# An Fv against a Bacteroidota helix-turn-helix protein

A strand glutamate, ringed by antibody light-chain residues, is the most distinctive feature of this site on a helix-turn-helix protein from Bacteroidota. All structures and binding changes here are computed, and none is confirmed by measurement.

Target: MQIEILTKEELQRFKFELIEEIKQTIRTDETVTNKQFLRSSEVRKLLKISSGTLQNLRIKGILPYEKIGGIFYYAHADIEQLLGEIGNS

Starting Fv: VH: EVQLQQSGAELVKPGASVKLSCTASGFTLTDYLLHWVKQRPEQGLEWIGRIWAGYGFIKYDPKFQGKATITADTSSNTAYLQLSSLTSEDTAVYYCARWTTPYYWGQGTTLTVSS VL: DIVLTQSQKFMSTSVGDRVSVTCKASQNINPALAWYQQKPGQSPKALIYSASNRASGVPDRFTGSGSGTDFTLTISNVQSEDLAEYFCQQRFTSIRTFGGGTKLEIK

The two are predicted to dock like this:
């Protein structure tokens, strides 16, 4: 039954995602304490861009990022570099 | 398939200039940052700078300001690294790279500065 | 500039062993630390990003750890193909810097 196969895959994916979310919460609380990193929502506010635009900047390597458990962190220096270049054009 | 193809080895005399090339295939160079890295056996890897070719925005490590000039030709999908006033300290392998996921590096160009 | 120090320039190990390569940063850069592998005659290959995440296609015997200023690349169950030089890189500032490298030899 193809429906049963897809259901098993969906349950396994949910279990994996939940476990990874718990691990990320623990690691984020312990490992990223330097406030020189911003989160995606903060970056979107500062740059005044959509989530899709931010994703494009990540994928193209225009805005470097760090990733811990599915969460994106952006170094303040890279944000300032990008702002300086866009603002002067 | 994404590839970065670099120009062939160069043997040049001190005081001259050289222009190394890095041609992108499988992607449009103007849409990405392209990085340049110098490697010497005893000094390891040194970041030279990078270009956002679509806008012409260039960032250099201050150590290479005046030594290196990074440019791009959008019509040929090619980036260039020009090195001026060559000395023996410029003898190295030079890489171009696209630092995305996954990471892509060119194969490297060996530059030898010798009298 | 952020200075990355790899205090051991050369390490020797045997197939099946566990080895740890260290990288010390001149300031807290966590998690903006990457590890690269460079085999003889080849371009660098990304192994670890964000201090602890394996890049795509990297075997799980490679693990990154550390925080703050002290970072470690651990290779468990070393294989003969792990003969390479290993570099750390910081991505905390817009001017990227690398560690001096650690050459791993396999007996």

H: and L: mark the heavy and light chains, each numbered sequentially, and unprefixed residues are the target's. The light chain surrounds that glutamate, Glu66, and covers Phe37, while the heavy chain spans Lys60 to Ile62 and the helix bearing Glu85. Each mutant is compared with the parent sequence, the best design so far.

## 1. L:N30Y

What does L:N30Y do in CDR-L1? Predicted binding is stronger. L:Asn30 only grazes Phe37, whereas the tyrosine packs against Val32 in a target loop. Its ring probably supplies nonpolar surface that the short amide lacks. This mutant becomes the parent sequence.

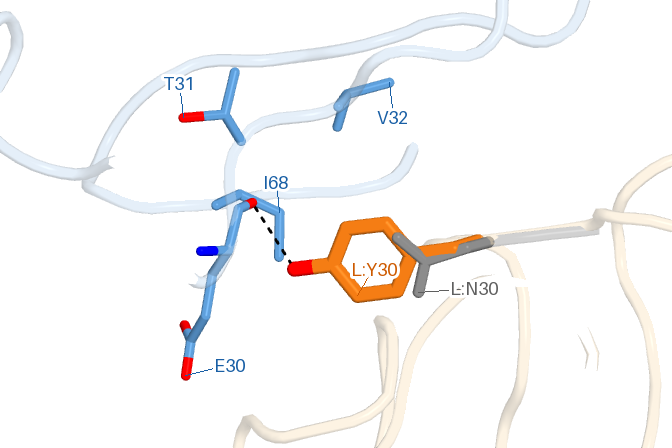
L:N30Y near Thr31, Val32 and Ile68, with the old side chain gray, the new one orange and target residues blue. Only one of the repeated predictions is pictured each time, with dashes for its possible hydrogen bonds; only those that persist from model to model count as bonds in the text.

## 2. H:T100S + L:S50A

How does H:T100S + L:S50A, in CDR-H3 and CDR-L2, fare? The modelled interaction gets much weaker, with no reliable placement. In the parent sequence, H:Thr100 rests against Lys60, and L:Ser50 hydrogen-bonds to Glu66 and the Lys67 backbone. One substitution removes a methyl and the other a hydroxyl, so either could be responsible.

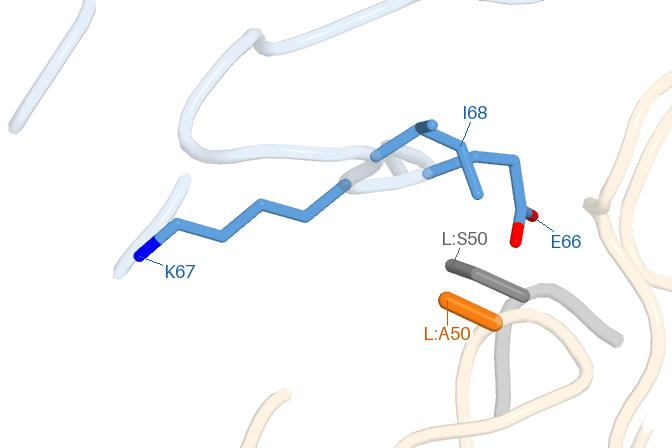
L:S50A overlaid on the parent pose, beside Glu66, Lys67 and Ile68.

## 3. H:D31I

Does CDR-H1 accept H:D31I? The calculation strongly disfavors it and finds no convincing pose. H:Asp31 merely brushes Lys60 and Ile62 in the parent sequence, which hardly explains so large an effect. It does form a salt bridge with Lys60 in the starting model, so its charge may matter.

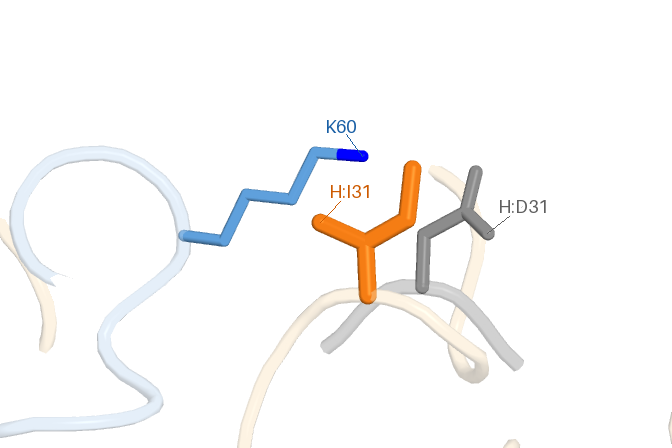
H:D31I overlaid on the parent pose, beside Lys60.

## 4. H:L33I + L:P31A

What follows from H:L33I + L:P31A, in CDR-H1 and CDR-L1? Predicted binding is far weaker, and the pose is uncertain. H:Leu33 packs on Gly61 and Ile62, and L:Pro31 on Phe37, Glu66 and Ile68. Moving leucine's branch point or removing proline's ring could each spoil a close fit.

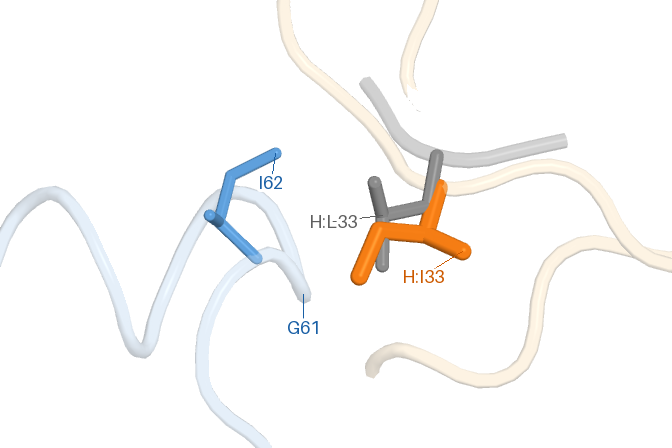
H:L33I overlaid on the parent pose, beside Gly61 and Ile62.

## 5. L:A32F

What happens with L:A32F in CDR-L1? The modelled interaction weakens sharply. L:Ala32 already lies against Phe37 and Glu66 with just a methyl group. A phenyl ring probably overfills that space, though the mutant has no dependable pose to show it.

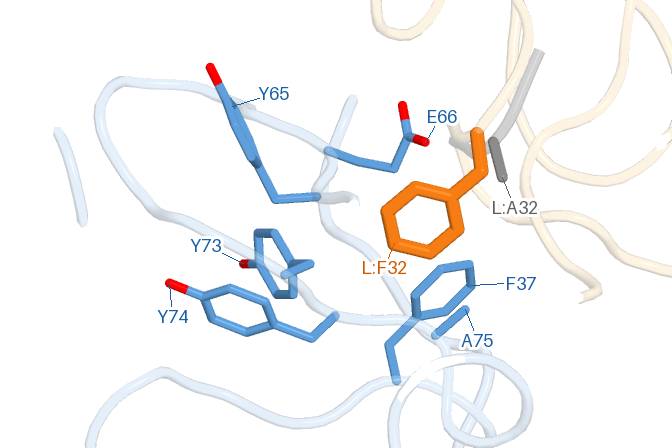
L:A32F overlaid on the parent pose, among Phe37, Glu66, Tyr73 and Ala75.

## 6. H:L33Y

How does CDR-H1 respond to H:L33Y? This mutant is heavily disfavored by the calculation and cannot be placed with confidence. Leucine sits directly against Gly61 and Ile62, where a longer, rigid aromatic side chain may not fit.

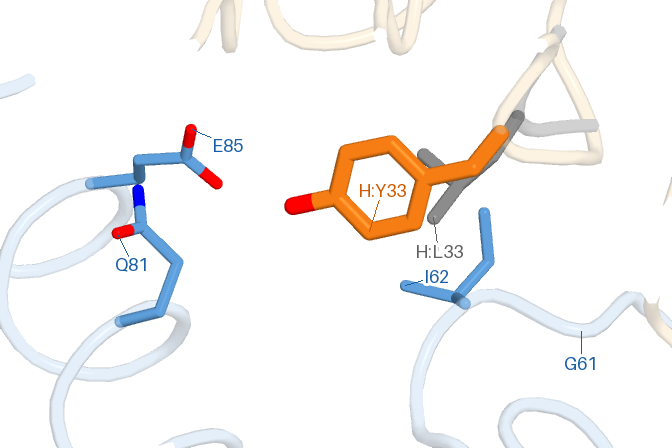
H:L33Y overlaid on the parent pose, near Gly61, Ile62, Gln81 and Glu85.

## 7. L:N53L + L:F92Y

What is the effect of L:N53L + L:F92Y, in CDR-L2 and CDR-L3? Predicted binding is much weaker, leaving no trustworthy complex. L:Asn53 hydrogen-bonds to the Lys67 backbone, which a leucine side chain cannot do. L:Phe92 nestles against Asn34, Gln36 and Phe37, where an added hydroxyl might be awkward. The two effects cannot be separated.

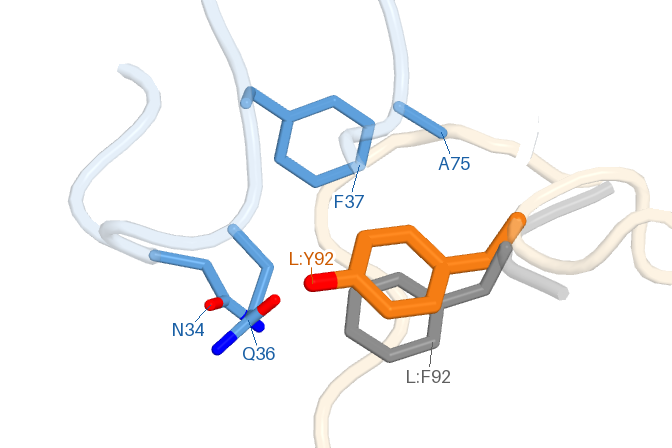
L:F92Y overlaid on the parent pose, beside Asn34, Gln36 and Phe37.

## 8. L:P31N + L:S50R

Do CDR-L1 and CDR-L2 tolerate L:P31N + L:S50R? The modelled interaction gets far weaker, and its geometry is unresolved. Asparagine puts a polar group where proline meets Phe37 and Ile68. Arginine could in principle pair with Glu66, but may be too long for serine's close hydrogen bonds. Either substitution might cause the loss.

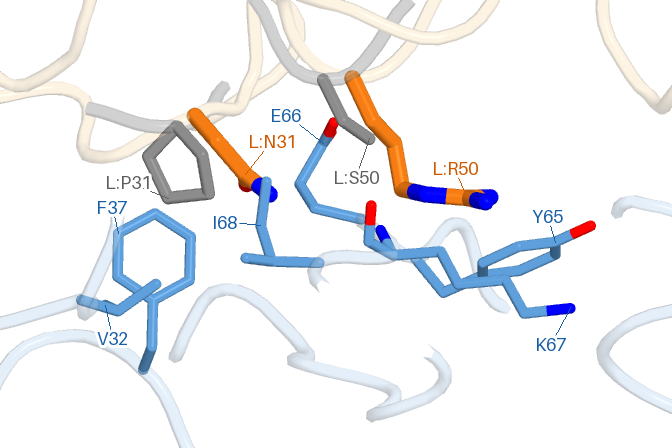
L:P31N + L:S50R overlaid on the parent pose, near Phe37, Glu66, Lys67 and Ile68.

## 9. H:R50V

What does H:R50V do in CDR-H2? Predicted binding weakens greatly, and no credible pose emerges. H:Arg50 forms a salt bridge with Glu85 on the target helix. Valine has neither the reach nor the guanidinium group for that pairing, which likely explains the result.

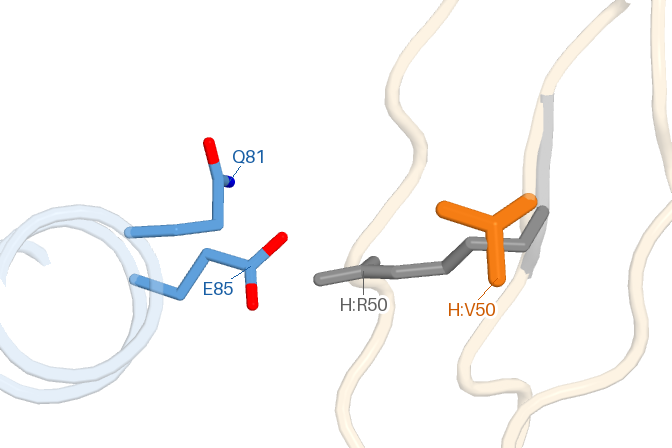
H:R50V overlaid on the parent pose, near Gln81 and Glu85.

## 10. H:L33F

How does H:L33F fare in CDR-H1? The calculation strongly disfavors it, again without a reliable placement. Phenylalanine lacks tyrosine's hydroxyl yet does similarly badly. That points to the ring's bulk or shape as the problem against Gly61 and Ile62.

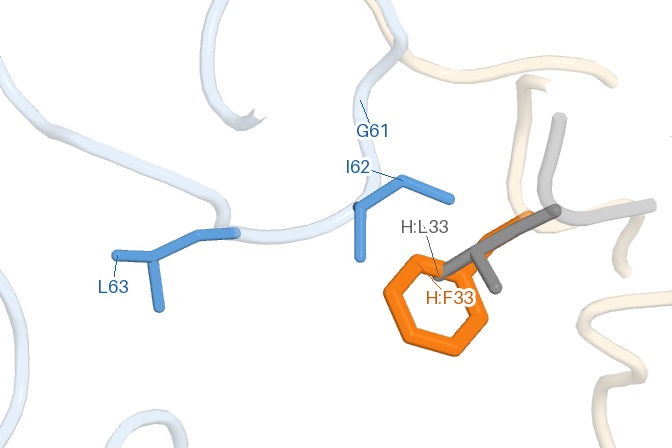
H:L33F overlaid on the parent pose, beside Gly61, Ile62 and Leu63.

## 11. L:P31V + L:T93I

What comes of L:P31V + L:T93I, in CDR-L1 and CDR-L3? Predicted binding is far weaker. Valine keeps proline's packing on Glu66 and Ile68 but loses Phe37. L:Ala32 also loses Phe37, while L:Tyr30 picks it up. L:Thr93 skims Ala77 and Asp78, and isoleucine skims only Ala77. The rearrangement around Phe37 is a plausible cause, but neither substitution is isolated.

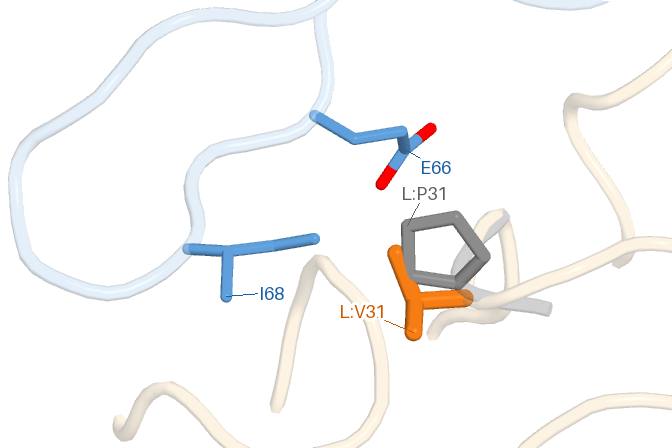
L:P31V beside Glu66 and Ile68, with the parent binder overlaid on the mutant's pose.

## 12. H:R50K

What happens in CDR-H2 with H:R50K? The modelled interaction gets much weaker, and the pose becomes doubtful. Lysine keeps the positive charge, so charge alone appears insufficient. The salt bridge to Glu85 may depend on arginine's greater reach and flat, multi-donor tip.

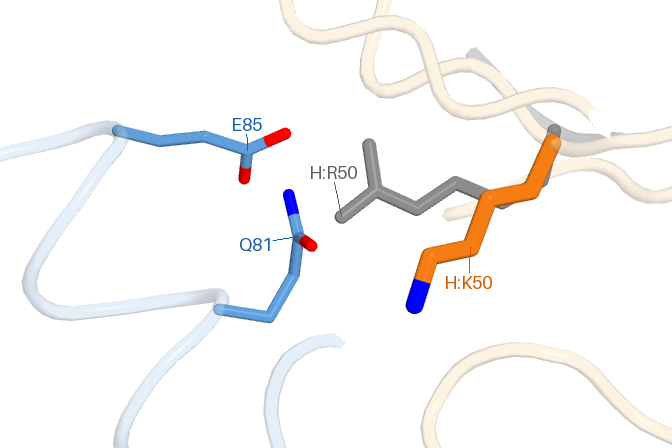
H:R50K overlaid on the parent pose, near Gln81 and Glu85.

## 13. L:P31A

What does L:P31A do by itself in CDR-L1? It is heavily disfavored by the calculation, which settles on no clear pose. Alanine probably loses both proline's packing across Phe37, Glu66 and Ile68 and its restraint on the loop. This substitution could account for the result of mutant 4, leaving H:L33I unjudged.

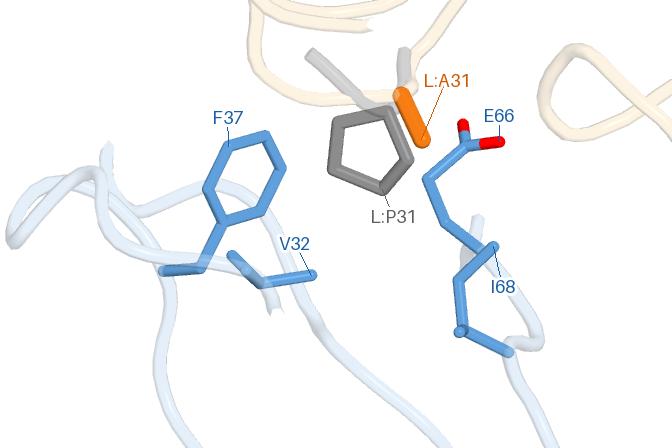
L:P31A overlaid on the parent pose, near Val32, Phe37, Glu66 and Ile68.

## 14. H:Y32W + L:S50V

How does H:Y32W + L:S50V, in CDR-H1 and CDR-L2, compare? Predicted binding is much weaker, with no secure placement. H:Tyr32 lies against Lys60, and tryptophan's larger ring may fit there differently. Valine lacks the hydroxyl that L:Ser50 offers the Glu66 strand. The blame cannot be divided.

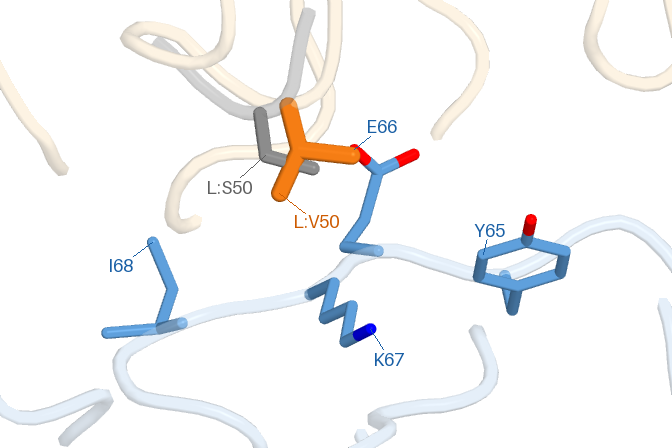
L:S50V overlaid on the parent pose, beside Glu66, Lys67 and Ile68.

## 15. H:Y32L + L:S50P

And H:Y32L + L:S50P at the same positions? The modelled interaction weakens drastically and yields no dependable complex. Leucine removes the aromatic face beside Lys60. Proline removes serine's hydroxyl and backbone NH, both potential donors to Glu66. Every mutant lacking L:Ser50 does badly, which suggests it matters, but each carries a second substitution.

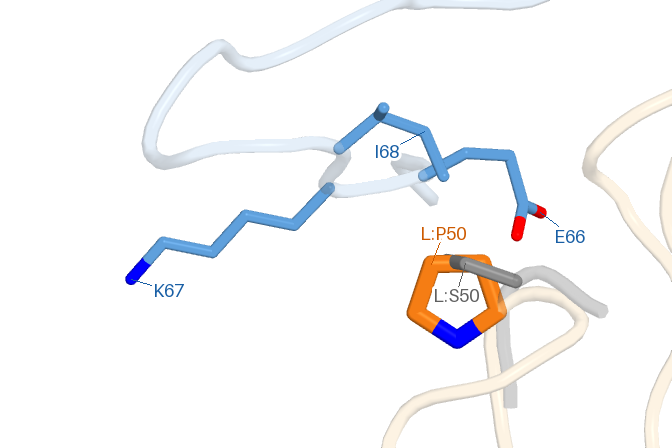
L:S50P overlaid on the parent pose, beside Glu66, Lys67 and Ile68.

## 16. H:F57Q

What is the effect of H:F57Q in CDR-H2? The calculation strongly disfavors this mutant and leaves its pose uncertain. H:Phe57 packs on Glu85 near the end of the target helix. Glutamine may give up that broad contact without providing an adequate replacement.

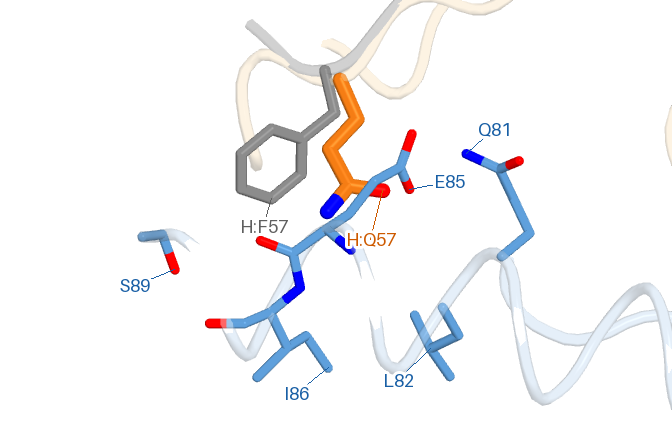
H:F57Q overlaid on the parent pose, near Leu82, Glu85, Ile86 and Ser89.

## 17. H:F57R + L:I29V

What follows from H:F57R + L:I29V, in CDR-H2 and CDR-L1? The modelled interaction gets stronger. Arginine retains the packing on Glu85 and adds hydrogen bonds to the backbones of Glu85 and Asn88. H:Trp52 now packs on Glu85 too, while L:Val29 only grazes Phe37, as isoleucine does.

Arginine is longer than glutamine and positively charged, which may suit the exposed carbonyls at a helix's C-terminal end. The contacts point to H:F57R, but its share is not isolated. Both substitutions enter the parent sequence.

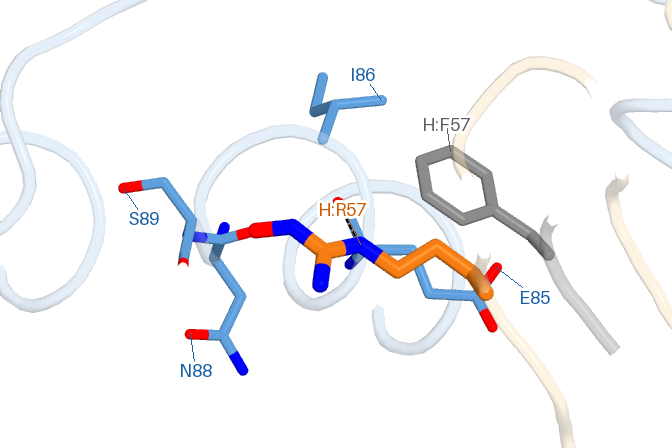
H:F57R beside Glu85, Ile86, Asn88 and Ser89.

## 18. L:P31F + L:A32L

How does CDR-L1 take L:P31F + L:A32L? Predicted binding is far weaker, without a convincing pose. L:Pro31 now packs on Val32 as well as Phe37, Glu66 and Ile68, with L:Ala32 against Phe37 and Glu66. Enlarging both probably crowds this patch, though their separate effects are unknown.

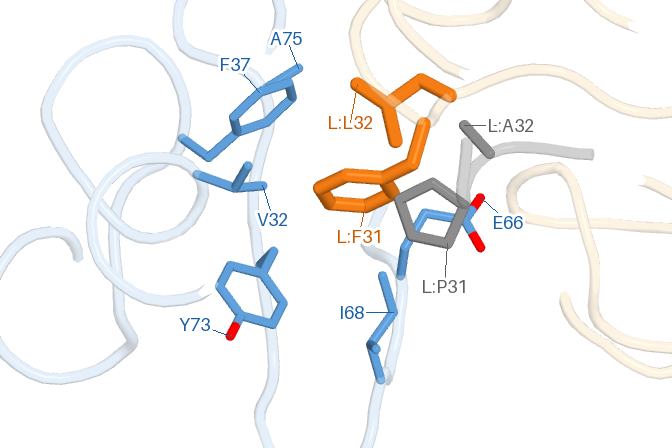
L:P31F + L:A32L near Val32, Phe37, Glu66 and Ile68.

## The resulting design

The best design is mutant 17, carrying L:N30Y + H:F57R + L:I29V. Its predicted binding is far stronger than that of the starting Fv, and its interface is modelled with moderate confidence.

Final Fv: VH: EVQLQQSGAELVKPGASVKLSCTASGFTLTDYLLHWVKQRPEQGLEWIGRIWAGYGRIKYDPKFQGKATITADTSSNTAYLQLSSLTSEDTAVYYCARWTTPYYWGQGTTLTVSS VL: DIVLTQSQKFMSTSVGDRVSVTCKASQNVYPALAWYQQKPGQSPKALIYSASNRASGVPDRFTGSGSGTDFTLTISNVQSEDLAEYFCQQRFTSIRTFGGGTKLEIK

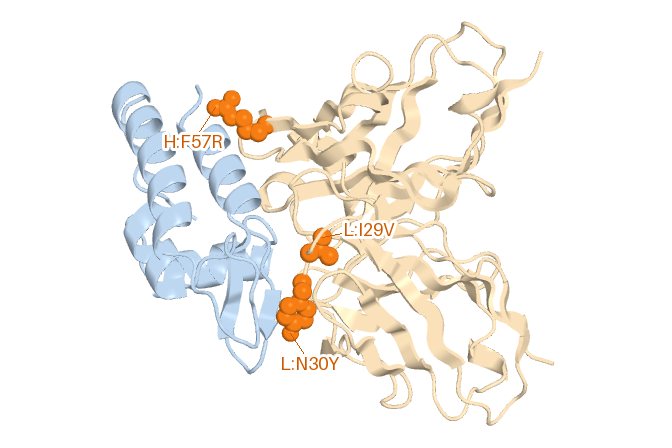
The whole complex, with the target pale blue, the binder pale orange and side chains that differ from the start as orange spheres.

## What this target wants

Around Phe37 and Glu66, the predictions favor compact L:Pro31 and L:Ala32, with aromatic L:Tyr30 reaching Thr31 and Val32. They also appear to favor the hydrogen-bonding L:Ser50 and L:Asn53 along the strand, L:Phe92 against Phe37, and H:Tyr32 and H:Thr100 against Lys60, although these are changed only in pairs.

From Lys60 to Ile62, the calculation favors acidic H:Asp31 and aliphatic H:Leu33. At Glu85, it favors H:Arg50 for the salt bridge and, with L:Val29 also present, H:Arg57 for the nearby backbone. Untested contacts complete the modelled interface, including H:Trp52 on Ile62 and Leu82, H:Lys59 with Gln81, L:Arg91 with Glu66 and L:Arg96 with Asp78.

The predictions argue against aromatic rings at H:33 or L:32, replacing L:Pro31, isoleucine at H:31, glutamine at H:57, and valine or even lysine at H:50.